# Minibinder design against a Salinibacter ruber sigma factor

The target is an RNA polymerase sigma-70 factor (ECF subfamily) from Salinibacter ruber.

Target sequence: MDSQDEASSAGDVLQVQTREDFSAVFRDLYAPLVRYARGLSSDGVSARDAVQEVFTSLWEDRSEIVVRSSLEALLYTMVRNRVLNANRNRKNRAENASPRDIEDQKGLGTTSADESVTAKHLRQRLSAWIDDLPPRRREAFILSRYHGLSHEEIAQVMDVSRRTASTHVMHALQDLRRQLDALRNEDDLP

Starting binder sequence: MTPMELFEKNKGNPEAVEQMRIEYLVGKNATEEEKKDFREWLSGFTQKQRVKLLLMVVAYFASLDQ

The two are predicted to dock like this:
Amino acid sequence: MDSQDEASSAGDVLQVQTREDFSAVFRDLYAPLVRYARGLSSDGVSARDAVQEVFTSLWEDRSEIVVRSSLEALLYTMVRNRVLNANRNRKNRAENASPRDIEDQKGLGTTSADESVTAKHLRQRLSAWIDDLPPRRREAFILSRYHGLSHEEIAQVMDVSRRTASTHVMHALQDLRRQLDALRNEDDLP
Amino acid sequence: MTPMELFEKNKGNPEAVEQMRIEYLVGKNATEEEKKDFREWLSGFTQKQRVKLLLMVVAYFASLDQ
């Protein structure tokens, strides 16, 4: 079949050239990026500062940035890199003897005062299952289901192959469905 | 709009509820094959259980919005 000699949009120009473009991206992505960063940050690492630095870099370097797949994937990649680097720097100062995982999800388990008892119980069951996932599988799952990234975008963000990103997401979904199958045996009703 | 607010808005619309299930449990960019597999899996649940599935996922992601 036809070989692809050149892409129709290869080397796309950065889509954030005006203040209006920047404002729109900031409005849409700041809070999701902070929540993502919070899930990656170790104690003492500011998720908000990392995201602020990413947006500062986006604006200052906008004429030099080439977006290869999506602006979302670029921003999530930049946030991930800054947070993980900050985690390493803090770990080096604090501990040289006992490495700790830095991929804890922050903000899990917080309950709204208006949440029903049933919703709270169901949420806690899912939260426990998600907390037990291997860290990279959990990250891929959250990027996919909460942040809405494609498998290609997740692969870019996590610096893994597309196949690996797809496998992480697929295994998380298989595990989730296995846990949810238990609901078929639970006809305990109010 | 939070995930819980979106759920409350859409819960009376079967098509919107189905879209929410697909987005959370399959993926926004799910292929038609993946959607078909999901619907087959979902068909093993009662309607009451399907509501629980969606509520469970929505409540979880709403807790992340804090």

All structures and binding effects here are predicted by computation, not measured in a laboratory.

## Step 1: K48L

Binder K48, in helix 4, has no lasting contact with the target. As a result of K48L, predicted affinity is neither gained nor lost. Leucine finds no partner either, which probably explains why trading charge for hydrophobicity matters so little here. The starting design remains the parent.

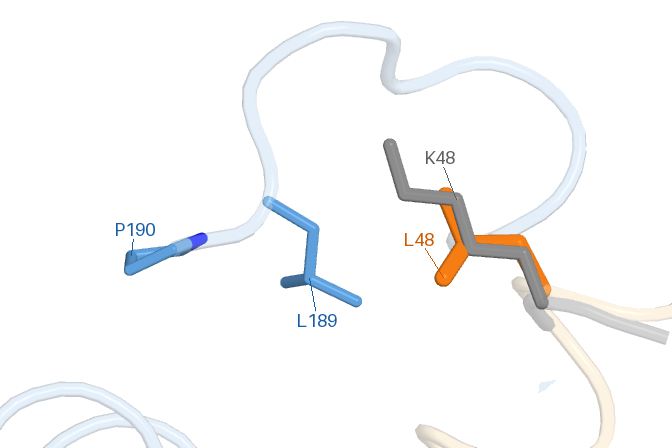
K48L near target L189 and P190, with the old side chain gray, the new one orange and target residues blue. These views use one predicted model apiece and draw its polar contacts as dashes; the text counts only contacts that most of the models share.

## Step 2: N29D

Binder N29 lies in a loop and does not steadily touch the target. The N29D variant is predicted to be a stronger binder than the parent. Aspartate adds a negative charge at nearly the same size but makes no steady contact either, while binder M56 newly packs against target L183. These contacts do not readily explain the gain. N29D is carried forward.

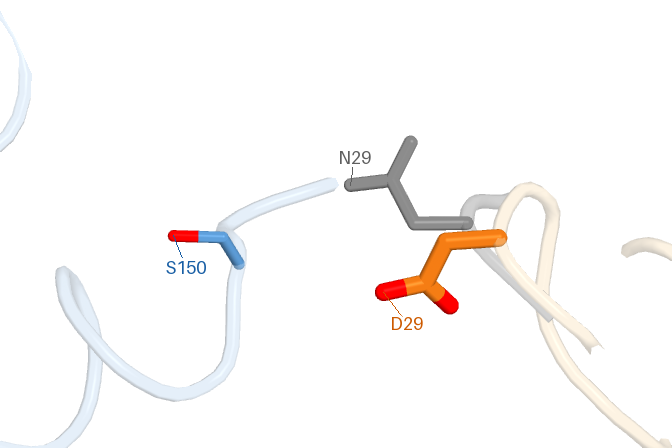
N29D, shown with target S150.

## Step 3: M4R+Q49N

Binder M4, in helix 1, has no stable target contact. Binder Q49, in helix 4, hydrogen-bonds to the backbone of target L183 and rests against R184. Of the parent and the M4R+Q49N variant, the parent is predicted to bind far better.

R4 only grazes target S112, and N49 only grazes R184 and D187. Binder L55 and V57 also lose their packing on target L122 and L126. Asparagine may be too short to reach the backbone as glutamine does, though the two substitutions cannot be judged separately. Both are dropped.

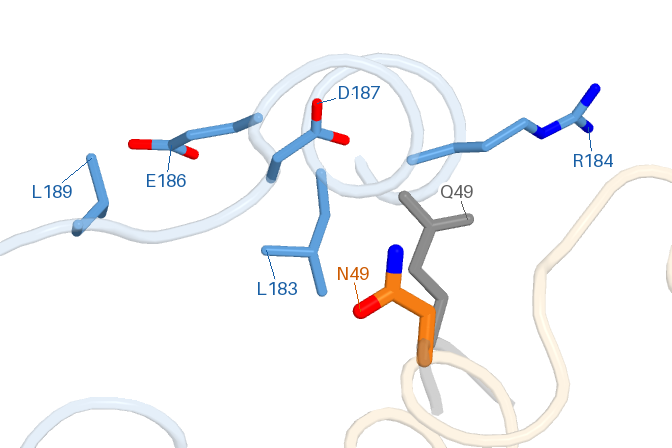
Q49N, shown with target L183, R184, E186, D187 and L189.

## Step 4: L25M

Binder L25, in helix 2, lightly touches target R145, L173 and R177. For the L25M variant, predicted binding strength holds about steady. Methionine still brushes R145 and L173. Binder K28 gains packing on target G148, while binder Y24 loses its backbone hydrogen bond to R145. Such a lightly engaged position seems to accept either hydrophobic side chain. The parent keeps L25.

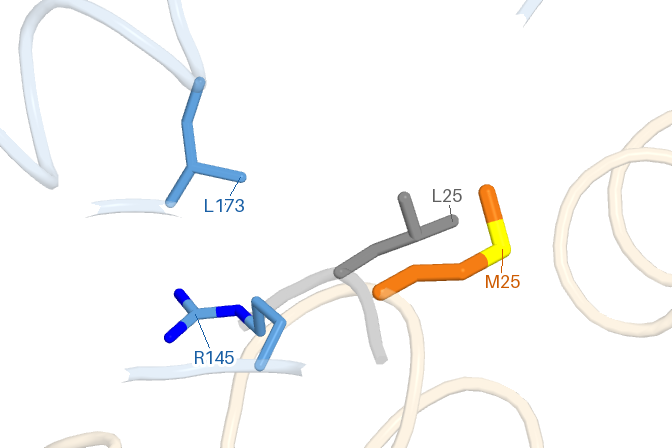
L25M, shown with target R145 and L173.

## Step 5: L55K

Binder L55, in helix 4, packs against target A119 and L122. The modeled complex suggests that L55K loosens binding relative to the parent. Lysine holds neither contact. The likely reason is that these nonpolar target residues suit a leucine and offer nothing to a charged amine. L55 stays.

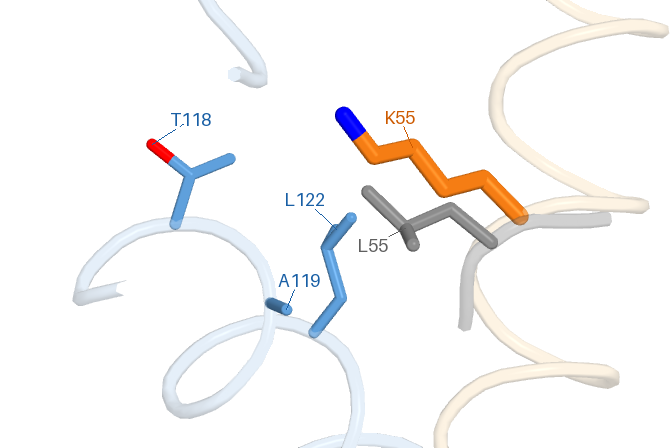
L55K, shown with target T118, A119 and L122.

## Step 6: V26Y

Binder V26, in helix 2, hydrogen-bonds to target R145 through its backbone. V26Y is predicted to leave the binder about as sticky toward the target as before. Tyrosine keeps the bond, and a neighboring backbone bond to R145 shifts from binder Y24 to L25. Because the main chain makes the contact, the side chain probably matters little. The parent is unchanged.

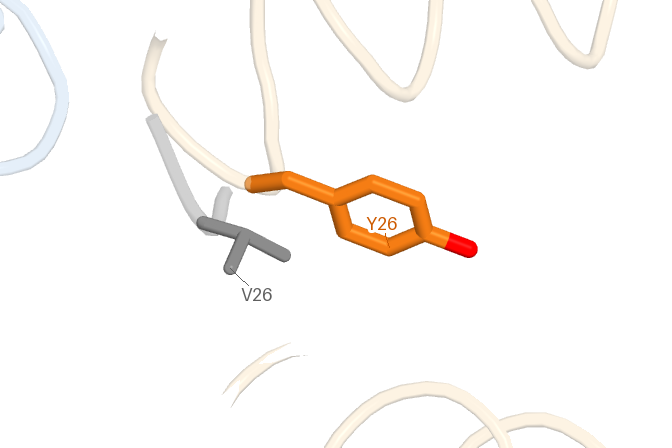
V26Y, with the old binder laid onto the new pose and no target residue close enough to draw.

## Step 7: A59T

Binder A59, in helix 4, makes slight contact with target E115, A119 and R123. With A59T, predicted affinity is lost. Threonine packs against R123, but binder L55 comes away from target A119. A side chain branched at its beta carbon may crowd this spot, and it is also less favorable in a helix than alanine. The substitution is dropped.

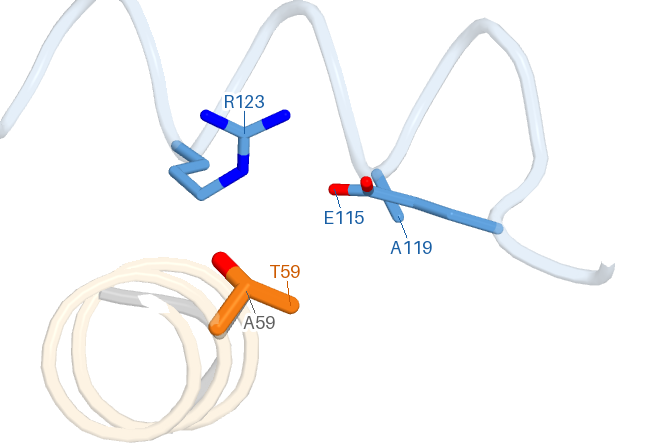
A59T, shown with target E115, A119 and R123.

## Step 8: A59I

The same binder alanine, just touching target E115, A119 and R123, now becomes isoleucine. The A59I variant is a weaker predicted binder than the parent. Isoleucine packs against target A119, L122 and R123, yet binder L55 again loses A119. Polar threonine and nonpolar isoleucine both fall short, which points to their shared branched shape as the cause. Added contact need not mean a better fit, and A59 stays.

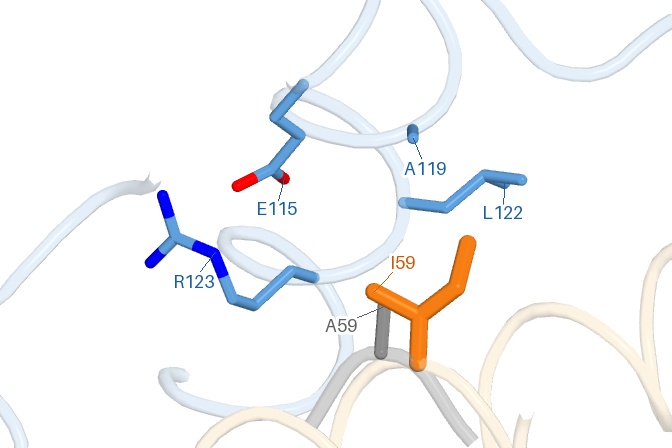
A59I, shown with target E115, A119, L122 and R123.

## Step 9: G27L

Binder G27 sits in the loop after helix 2, in glancing contact with target R145. Between the parent and the G27L variant, the better predicted binder is the parent.

Leucine merely skims target S144 and R145. The backbone bond to R145 passes from binder V26 to L25, and binder Q49 and M56 both lose their hold on target L183. Glycine allows backbone angles that leucine does not, so the loop may need it to seat the binder well. G27 is retained.

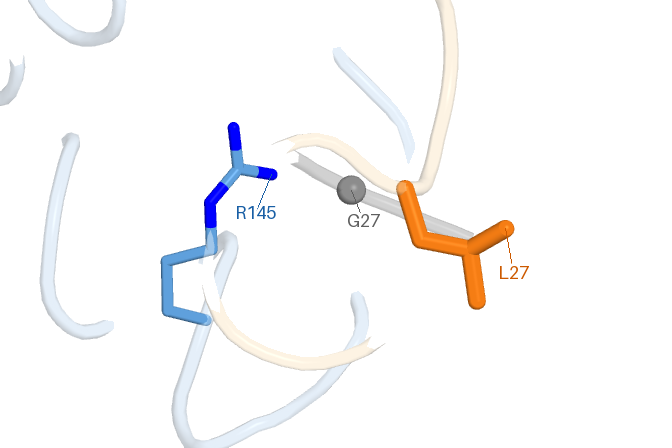
G27L, shown with target R145.

## Step 10: Y60G+L64I

Both positions are in binder helix 4. Y60 lies against target L126, S127, I130 and I142, and L64 against target Y146. For the Y60G+L64I variant, predicted binding strength shrinks sharply.

The variant has no reliably modeled placement on the target, so its contacts cannot be read. Glycine removes a large ring from a mostly hydrophobic patch and tends to destabilize helices, making it the likelier cause, but a contribution from L64I cannot be excluded. Neither is kept.

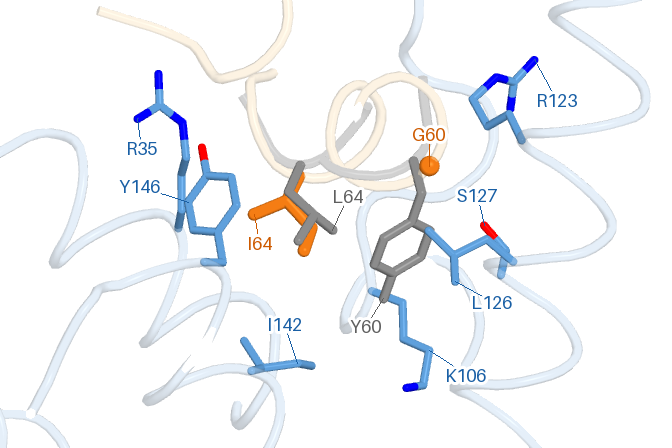
Y60G+L64I, shown with target R35, K106, R123, L126, S127, I142 and Y146.

## Step 11: E23K

Binder E23, in helix 2, is only marginally in contact with target R145. The modeled complex suggests that E23K tightens binding relative to the parent.

Lysine is just as marginal, and a positive charge near an arginine is no obvious advantage. The benefit may be indirect: binder D29 now packs against target S150 and H151 and hydrogen-bonds to the H151 backbone. This comes with a loss of packing by binder F45 on target L180 and by M56 on L183. E23K joins N29D in the parent.

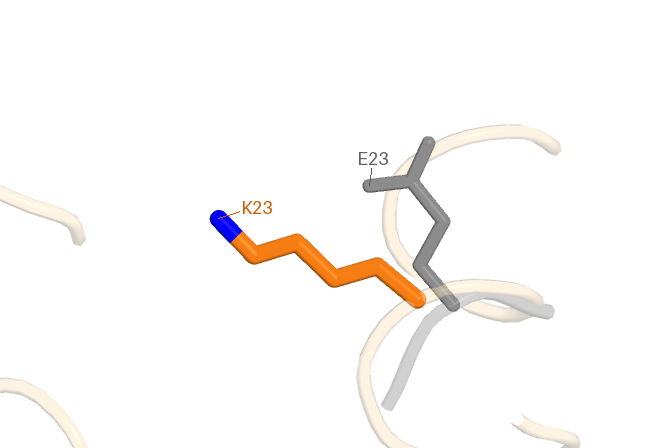
E23K, with no target residue close enough to draw.

## Step 12: P3K+A59S

Binder P3, in helix 1, has no persistent target contact, and binder A59 lightly touches target E115, A119 and R123. P3K+A59S is predicted to make the binder stickier toward the target.

K3 brushes target Y146, and S59 hydrogen-bonds to target E115. Serine supplies a hydroxyl without the branching of threonine or isoleucine, which may be why it fits. This step cannot show which substitution brings the gain. Both are carried forward.

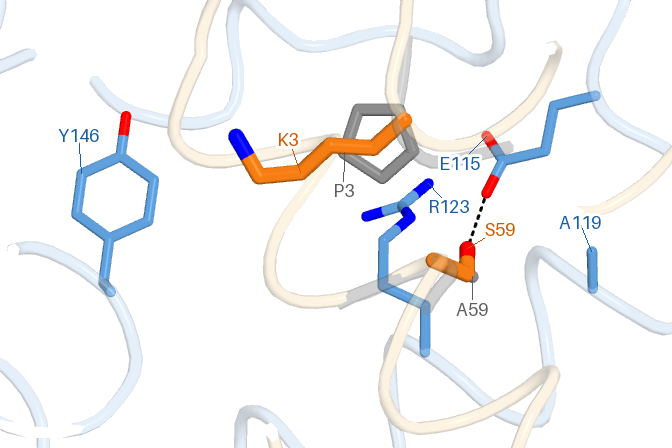
P3K+A59S, shown with target E115, A119, R123 and Y146.

## Step 13: L53R

Binder L53, in helix 4, packs against target L183. As a result of L53R, predicted affinity falls.

Arginine packs against target L180 and L183, hydrogen-bonds to the L180 backbone and forms a salt bridge with D187. However, the backbone bonds from binder L25 and V26 to target R145 disappear, as does the one from binder W41 to R184, although K23 gains one to R145. Fitting a long, charged residue against these leucines probably shifts the binder at a cost that the new bonds do not repay. L53 stays.

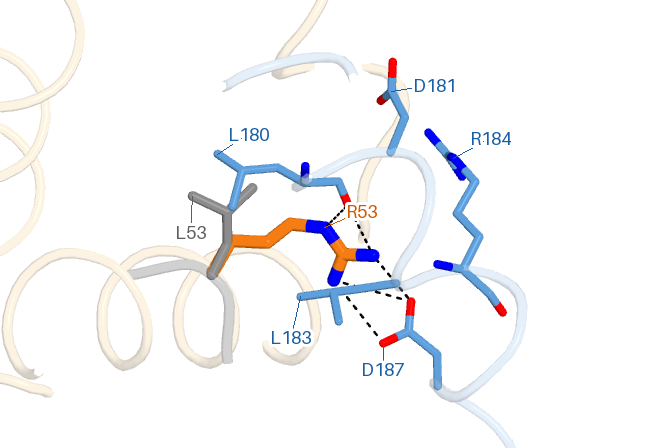
L53R, shown with target L180, D181, L183, R184 and D187.

## Step 14: L53D

Binder L53, the partner of target L183, is now replaced with aspartate. The L53D variant is predicted to be a much weaker binder than the parent.

Aspartate touches target L180 in place of L183. Binder G44 gains a backbone bond to target R184, but hydrogen bonds from binder L25 to R145, W41 to R184 and Q49 to L183 are lost. With both charges disfavored, the site appears to want a hydrophobic residue. Aspartate may fare worse because it lacks arginine's long aliphatic stem and suits helices poorly. It is dropped.

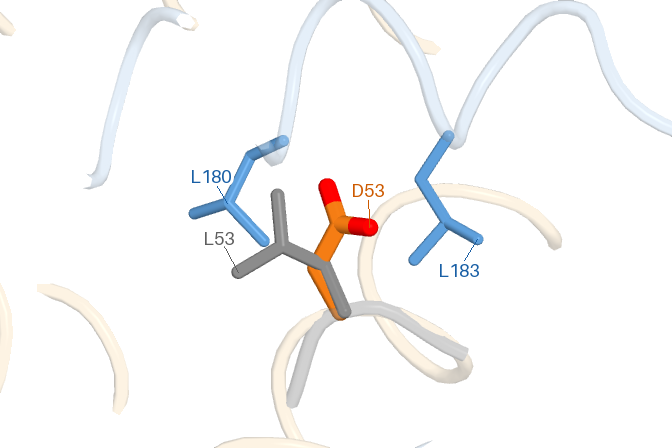
L53D, shown with target L180 and L183.

## Step 15: L64M

Binder L64, near the end of helix 4, packs against target Y146 and hydrogen-bonds through its backbone to R35 and Y146. Of the parent and the L64M variant, neither is clearly the better predicted binder.

Methionine keeps the Y146 packing and the R35 bond and reaches target I142, but loses the Y146 bond. Binder Y60 meanwhile loses target I142, and binder F61 loses F141. The gains and losses seem to cancel, and the parent keeps L64.

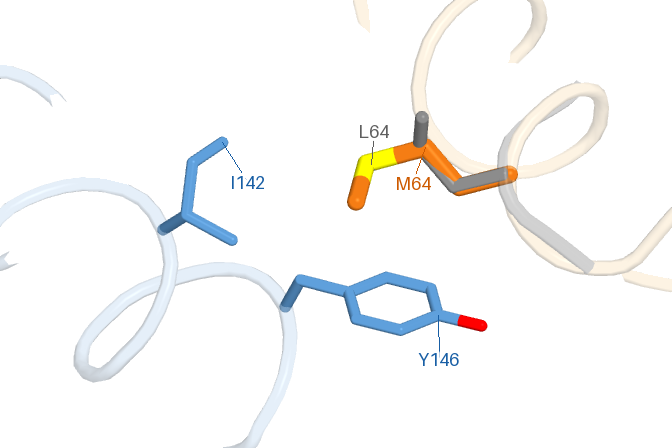
L64M, shown with target I142 and Y146.

## Step 16: M1P+S59A

Binder M1, at the N-terminus, makes no sustained target contact, while binder S59 hydrogen-bonds to target E115. For the M1P+S59A variant, predicted binding strength persists at about the parent's level.

Proline makes no steady contact either, and alanine returns to light contact with target E115, A119 and R123. Unless M1P masks a loss, the serine's hydrogen bond is worth little. This hints that P3K mattered in step 12, although it is never tested alone. The parent is retained.

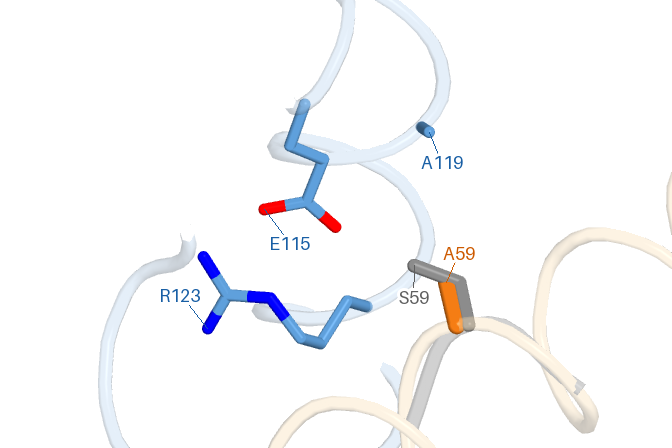
S59A, shown with target E115, A119 and R123.

## The final design

The best design is the one from step 12, carrying P3K+E23K+N29D+A59S. It is predicted to bind far better than the starting design, and its interface is modeled with confidence.

Final binder sequence: MTKMELFEKNKGNPEAVEQMRIKYLVGKDATEEEKKDFREWLSGFTQKQRVKLLLMVVSYFASLDQ

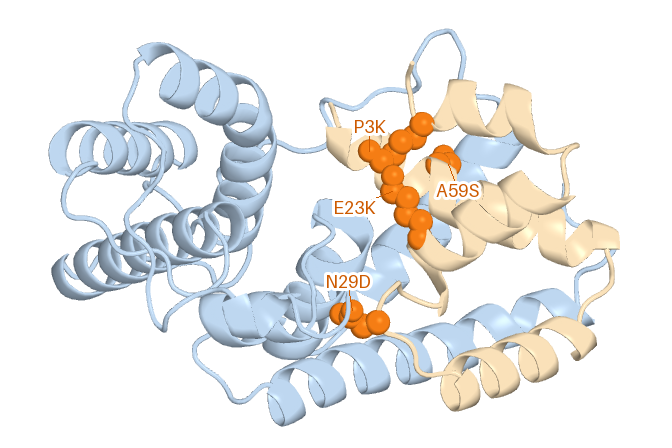
The whole final complex, with the target pale blue, the binder pale orange and side chains that differ from the start as orange spheres.

## What this target wants from a binder

The predictions favor a hydrophobic face on binder helix 4: L53 against target L183, L55 against A119 and L122, and Y60 against L126, I130 and I142. Binder M56, V57 and F61 extend this face but are never varied. Position 64 takes leucine or methionine against target Y146. Position 59 favors a small residue, serine or alanine.

Polar contacts surround this core. Binder Q49 reaches the backbone of target L183 and R184, and the binder backbone at 25 and 26 holds target R145, tolerating the side-chain changes tried. In helix 3, also unvaried, binder D37 pairs with target R177, and W41 packs on R177 and L180 and hydrogen-bonds to D181. At the edge, the predictions favor binder D29 beside target S150 and H151, along with K23 and possibly K3.

They disfavor charge at binder positions 53 and 55, beta-branched residues at 59 and leucine in place of G27. The large predicted losses of the paired substitutions also argue for leaving Q49 and Y60 intact.